# A nanobody against a secretion system sorting domain

The target was the secretion system C-terminal sorting domain-containing protein from Ignavibacteria.

Target sequence: MQNYPNPFNPITTIKYSIAKPELVTLKVYDILGSEIATLINEIKTSGNYEVSFNASNLASGMYLYKLTAGNYTKVRKMILMK

Starting nanobody, numbered sequentially along the chain: QWQLVESGGGLVQAGGSLRLSCTASGRISSNIIFGWYRQTAGNEREWVAYIVSSGRTLYADSVKGRFTISRDNAKNTVYLQMNSLKPEDTAVYYCAAERTYEDGDIYFSEAISWGQGTPVTVSS

Predicted structure:
């Protein structure tokens, strides 16, 4: 059990893979659908990639990220618990 | 396969309270969190609250201070205590079990099971 404030780590690494050259976007939204960040908006070649998302300025809450690459779209829920 | 059964919905006057229950059939593990959502006709489900495996909780701003999520691991049951109810809280309430991956203060989650829903009506 913790006897000091938890060290908070508001930074996460999002990993993704690209099979062929695609325009890749990665955007973060709040639960009202407002875009709060664009983390990637560029053409990526094939490979495995990472991007860091720093949530230090965000309130605790539920957020969505949306990764788009060509016709592929993935939406994931992110829950920030500072 | 997870099965979730909600109960506790009903009719209540504004300012009143209700306690919803959600009983899970199946073994709960540390990578499963529970949430409550609600839905009015013609709208998408709106997130209400989460409880993570450590017991930490998170609420939508619209219910913060009025609703409390809790769990009883011995009964595989999650509760939503709803106080100071308003007509705007009228909805069908659903519980969800969600698989998570934790990275520091951030959880990535996806729903793996939903309850059938329990209607709540708050009259003015």

All structures and binding effects here were computed, and none was checked by experiment.

## The CDR3 strand and the CDR2 flank

The first variant was Y107R+S109K, in the binder's CDR3. Y107 had made a backbone-to-backbone hydrogen bond with target I79 and rested on target M81, while S109 had paired its backbone with target K77. The variant was less likely to bind, by the model, so the starting design remained the incumbent, the best so far. No reliable pose emerged, but added positive charge near a target lysine may have been unwelcome.

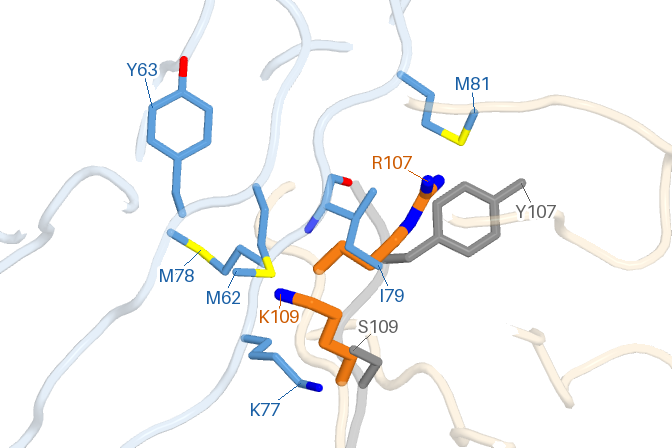
Y107R+S109K overlaid on the earlier pose near target K77, I79 and M81, with old side chains gray, new ones orange and target residues blue. Throughout, dashed lines are the polar contacts of just the one model drawn; the text goes by what most predictions agree on, which may be fewer bonds.

Next came L58V+E98S. In CDR2, L58 had lain against target S60 and G61, and in CDR3, E98 had formed a salt bridge with target K77. The pair was predicted to be deleterious. The binder could not be placed with confidence; perhaps two shorter side chains gave up contact and supplied nothing in return.

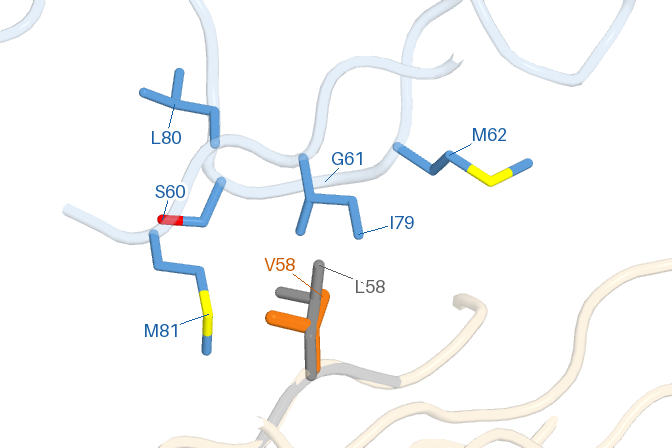
L58V overlaid on the earlier pose, beside target S60, G61 and M81.

L58Y+A111Y put aromatic rings in place of that same leucine by target S60 and G61 and of a CDR3 alanine that only grazed target K77. By the model, binding became less likely. The pose was uncertain, leaving crowding by either ring as no more than a guess.

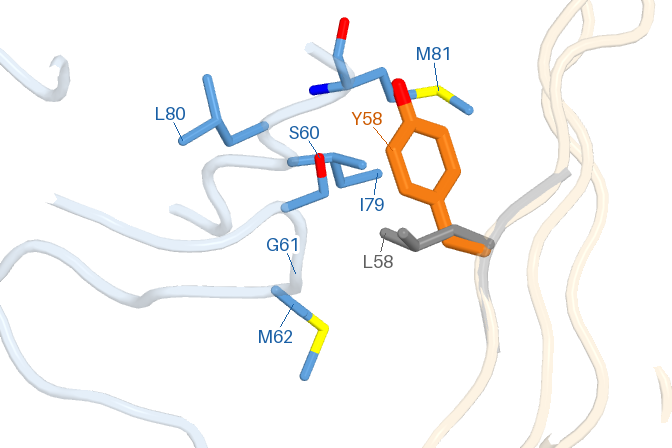
L58Y superimposed on the earlier pose, near target S60, G61 and M62.

R56P+D105N+F108I involved both loops. R56 in CDR2 had hydrogen-bonded to the backbone of target M81 and K82. In CDR3, D105 had touched target F8 and paired with the backbone of target M81, while F108 had nestled against target T12, Y65 and M78. The combination was predicted to be deleterious. It gave no dependable pose. Proline cannot supply arginine's hydrogen bonds and isoleucine lacks a broad ring, so either loss could have mattered.

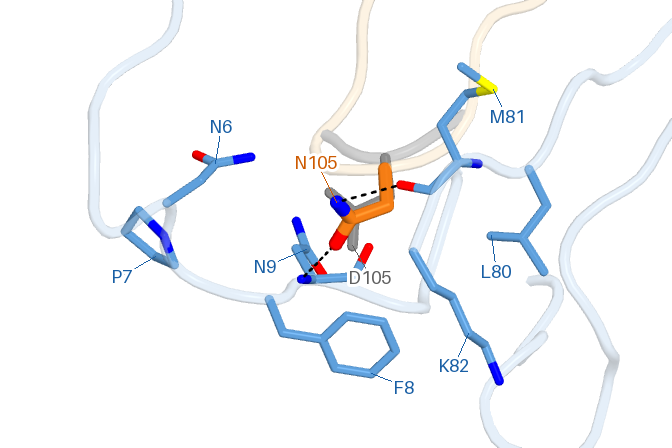
D105N with target F8, M81 and K82.

## CDR3 beside target K77 and T12

S109V+I112E changed the serine whose backbone paired with target K77, along with a CDR3 isoleucine that had no lasting target contact. This variant was more likely to bind, by the model, and became the incumbent. V109 kept the backbone bond and also packed against target K77, while E112 formed a salt bridge with that lysine. Binder Y50 lost its hydrogen bond to it. A lysine offers a greasy stem and a charged tip, and the new pair plausibly suited both, though neither swap was tested alone.

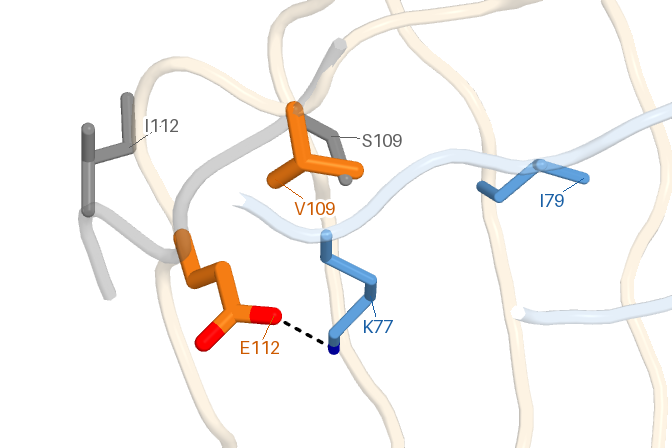
S109V+I112E with target K77 and I79.

On that background came D103F+D105E+F108Y, all in CDR3. D103 had hydrogen-bonded to target T12, D105 had lain along target M81 and K82, and F108 had sat against target T12, Y65 and M78. The set was predicted to be strongly deleterious. F103 touched target T12 and T13 but lost the hydrogen bond, and E105 kept the aspartate's contacts. Y108 added contact with target I14 and hydrogen bonds to target T12 and the T13 backbone. The lost bond at 103 or the cost of burying a hydroxyl at 108 may have contributed, but the contacts did not explain so large a drop.

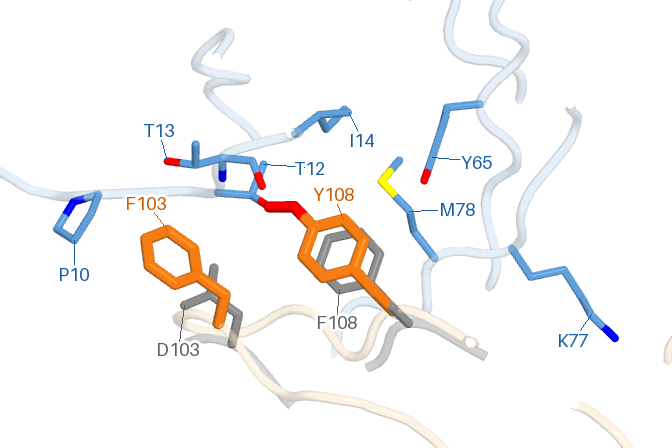
D103F+F108Y among target T12, T13, I14, Y65 and M78.

## Along the target's C-terminal stretch

The single swap R56H replaced the CDR2 arginine that leaned on target M81 and bonded to the backbone of target M81 and K82. By the model, it was less likely to bind than the incumbent. Histidine only brushed target M81, and binder D105 lost its packing there too. The shorter side chain probably could not reach the backbone at the end of the target chain.

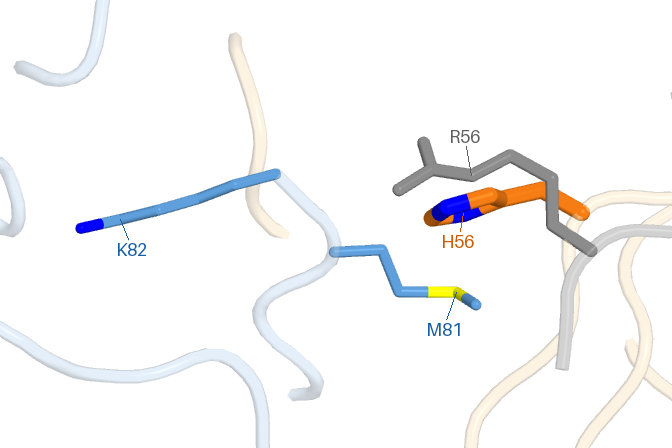
R56H beside target M81 and K82.

Y50R+E98L+V109A altered a CDR2 tyrosine resting on target I79, the glutamate bridged to target K77, and the valine lying along that lysine. The model made this variant far less likely to bind. No trustworthy pose was found. Removing an acid and adding a base near the lysine, while trimming the valine, may have spoiled both charge pairing and fit.

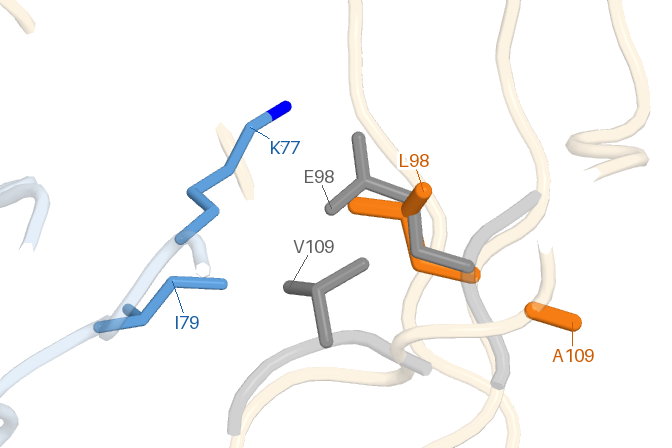
E98L+V109A overlaid on the earlier pose, with target K77 and I79.

E98Q exchanged the acid in that salt bridge to target K77 for an amide of nearly the same shape. The swap was predicted to be deleterious. Q98 made only glancing contact with target K77 and I79, although binder Y107 gained packing on I79. The likely lesson was that a side chain of this shape depended on its charge to be useful here.

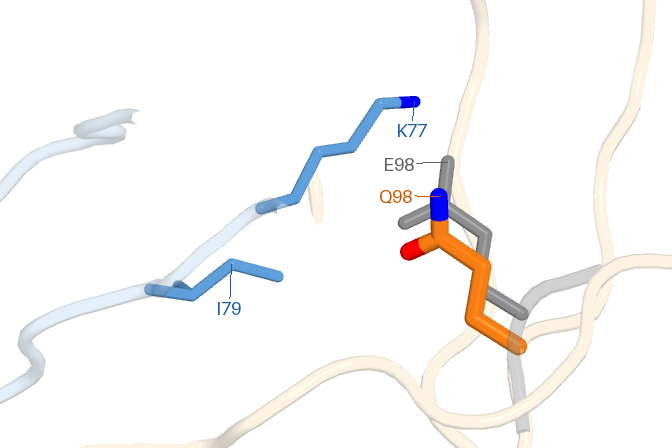
E98Q near target K77 and I79.

L58H returned to CDR2, where the incumbent's leucine covered target S60, G61 and M81. Binding was less likely, by the model. Histidine stayed against target S60 and M81 but lost G61, suggesting that a flat, polar ring fitted this surface less well than a branched hydrocarbon.

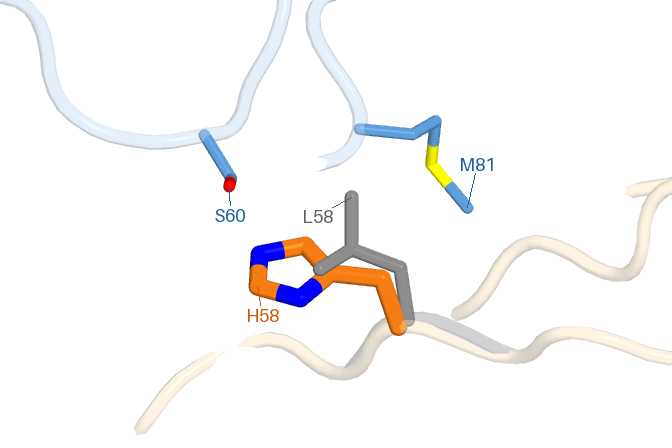
L58H by target S60 and M81, with the old binder overlaid on the new pose.

L58Y+Y107M+V109W changed the same leucine together with Y107, which lay on target M81, and V109, which lay on target K77. Those CDR3 residues also paired with the target's backbone at I79 and K77. The prediction was strongly deleterious. Without a credible pose the cause stayed open, though a bulky tryptophan and the loss of the ring at 107 might have disturbed the strand pairing.

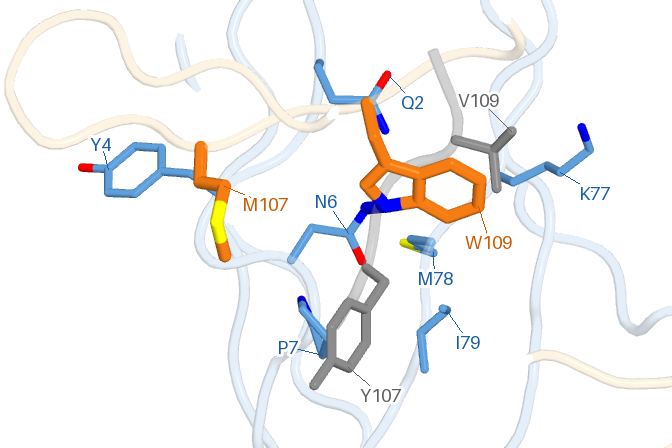
Y107M+V109W with target residues including K77, M78 and I79.

L58K+E98Q put a lysine in place of the leucine over target S60, G61 and M81, and again neutralized the glutamate bridged to target K77. This variant was less likely to bind, by the model. K58 lay against target M81 and K82, bonding to the K82 backbone, while Q98 only skimmed target M62 and I79. Binder W47 and Y50 gained packing, but binder Y37 lost its hydrogen bond to target K77, and binder R56 its bond to target K82. The new contacts apparently did not repay those losses and the missing salt bridge.

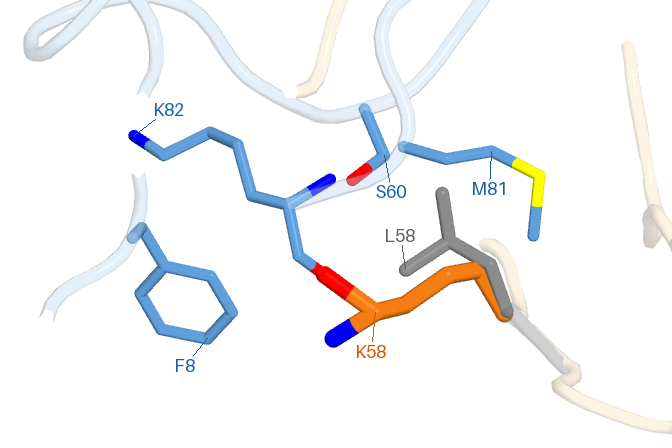
L58K near target S60, M81 and K82, with the old binder overlaid on the new pose.

D105K+F108N reversed a charge beside target M81 and K82 and put a small amide where a ring had met target T12, Y65 and M78. Together the swaps were predicted to be strongly deleterious. The model settled on no reliable arrangement. Lost hydrophobic packing at 108 and repulsion between binder K105 and target K82 were both plausible causes.

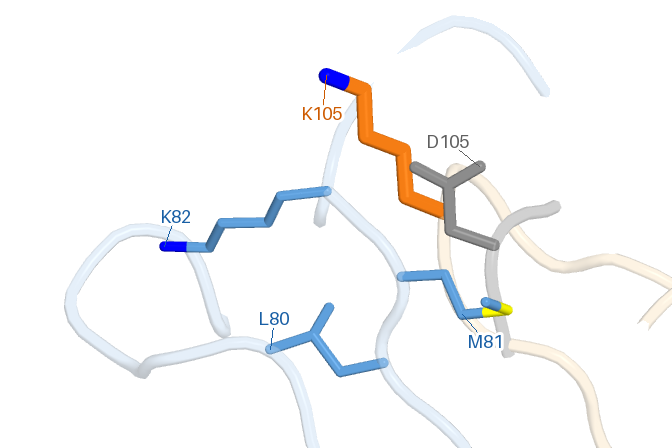
D105K alongside target L80, M81 and K82.

R56K+L58E replaced the arginine that held the backbone of target M81 and K82 and the leucine over target S60, G61 and M81. By the model, the pair was less likely to bind. Yet K56 kept the backbone bonds, E58 hydrogen-bonded to target S60, and binder W47 picked up the contact with target G61 that position 58 lost. These contacts gave no clear explanation, although stripping water from a glutamate may have been costly.

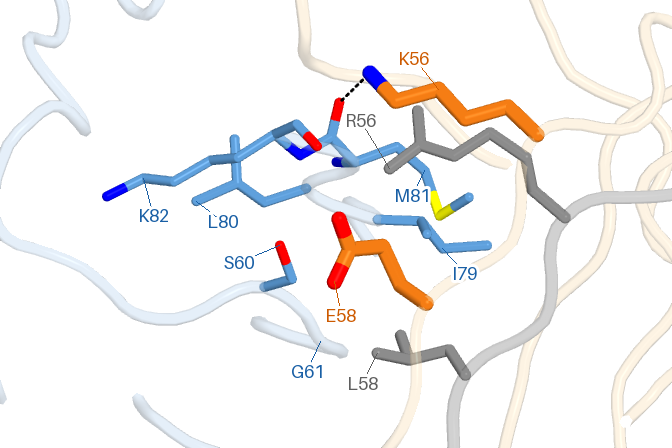
R56K+L58E with target S60, G61, M81 and K82.

Y50F+D105N removed the hydroxyl from the ring on target I79 and the charge from the aspartate beside target M81 and K82. The result was predicted to be neutral, and the incumbent stayed. F50 touched target M62 as well as I79. N105 kept its backbone bond to target M81 but lost its packing, and binder D103 gained a backbone hydrogen bond to target T12. Unless opposing effects cancelled, neither the hydroxyl nor the charge seemed to matter much.

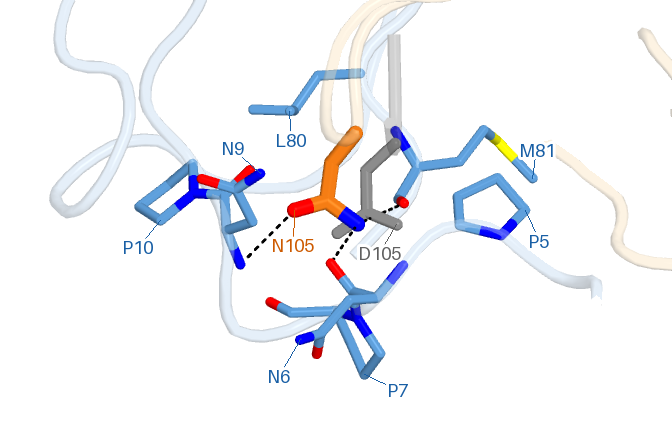
D105N near target N6, P10, L80 and M81.

## CDR3 across the target's loop and strands

G104A+D105N+E110W combined that same swap beside target M81 and K82 with changes at two CDR3 positions that had no persistent target contact. It was predicted to be beneficial, and all three swaps joined the incumbent. A104 now rested on target P10, N105 retained the backbone bond to target M81, and W110 just grazed target R76. A methyl against proline offered an appealing explanation, and alanine may also have stiffened the loop, but no variant separated its effect from those of its companions.

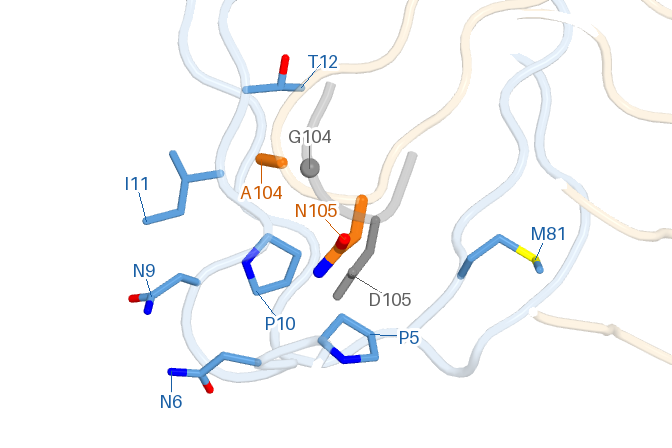
G104A+D105N with target P10, T12 and M81.

E98Y then placed an aromatic ring where glutamate had formed its salt bridge with target K77. The variant was more likely to bind, by the model, and took over as incumbent. Y98 packed against target M62 and I79, and binder I33 and Y107 also gained contact with I79. Along with the salt bridge went binder Y37's bond to target K77, W47's contact with target M62 and L58's with target G61. Unlike glutamine, tyrosine apparently reached enough hydrophobic surface to repay the lost charge, perhaps helped by binder E112 still pairing with the lysine.

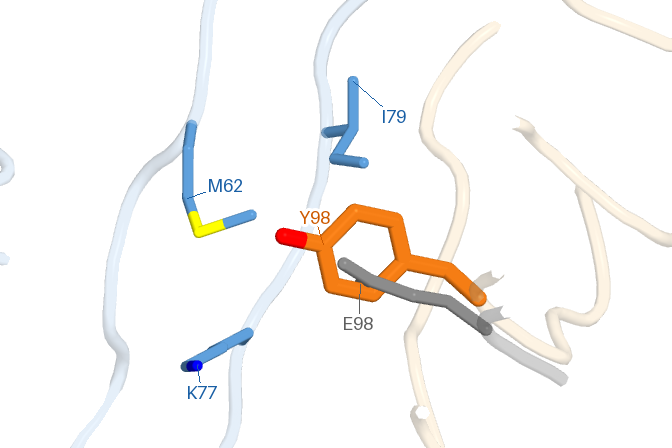
E98Y among target M62, K77 and I79.

F108Y added a hydroxyl to the CDR3 ring seated against target T12, Y65 and M78. On its own, this swap was predicted to be deleterious. Y108 kept that packing and hydrogen-bonded to target T12. Binder D103 gained a bond to the target T13 backbone and binder A104 touched target T12, but binder I106 lost contact with target F53. The hydroxyl may have unsettled a snug hydrophobic fit, at a price the extra hydrogen bonds did not cover.

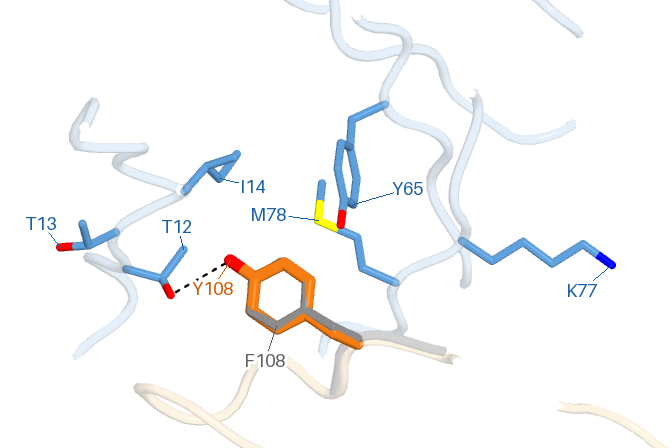
F108Y with target T12, T13, Y65 and M78.

## The interface as a whole

The best design carried E98Y+G104A+D105N+S109V+E110W+I112E. By the model it was far more likely to bind than the starting nanobody, although confidence in its interface was only moderate.

Final sequence: QWQLVESGGGLVQAGGSLRLSCTASGRISSNIIFGWYRQTAGNEREWVAYIVSSGRTLYADSVKGRFTISRDNAKNTVYLQMNSLKPEDTAVYYCAAYRTYEDANIYFVWAESWGQGTPVTVSS

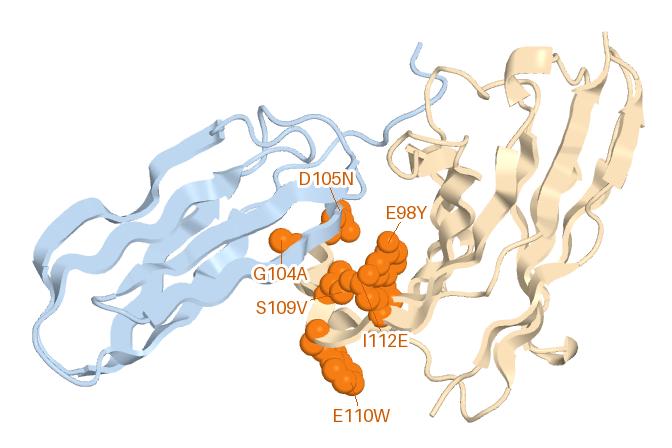
The whole final complex, with the target pale blue, the binder pale orange and side chains that differ from the start as orange spheres.

So what did this target want? The predictions favored a CDR3 running along the target's last strand and tail, with the backbones of binder positions 105, 107 and 109 bonded to target M81, I79 and K77. Around that pairing they favored nonpolar packing: tyrosine at binder 98 over target M62 and I79, and phenylalanine at 108 against target T12, Y65 and M78. Valine at 109 with glutamate at 112 suited target K77, and alanine at 104 met target P10, though these were supported only in combinations. In CDR2, the preference was for a long hydrogen-bond donor, arginine, at 56 and for leucine at 58, while either tyrosine or phenylalanine appeared acceptable at 50.

The predictions argued against histidine at binder 56 or 58, against a hydroxyl at 108, and against giving up the charge at 98 without gaining packing. Combinations that put positive charge at 50, 58, 105, 107 or 109, near the target's lysines, also fared poorly, as did those that removed the ring at 107 or 108. Extra hydrogen bonds were not enough to improve predicted binding when the packing around them suffered.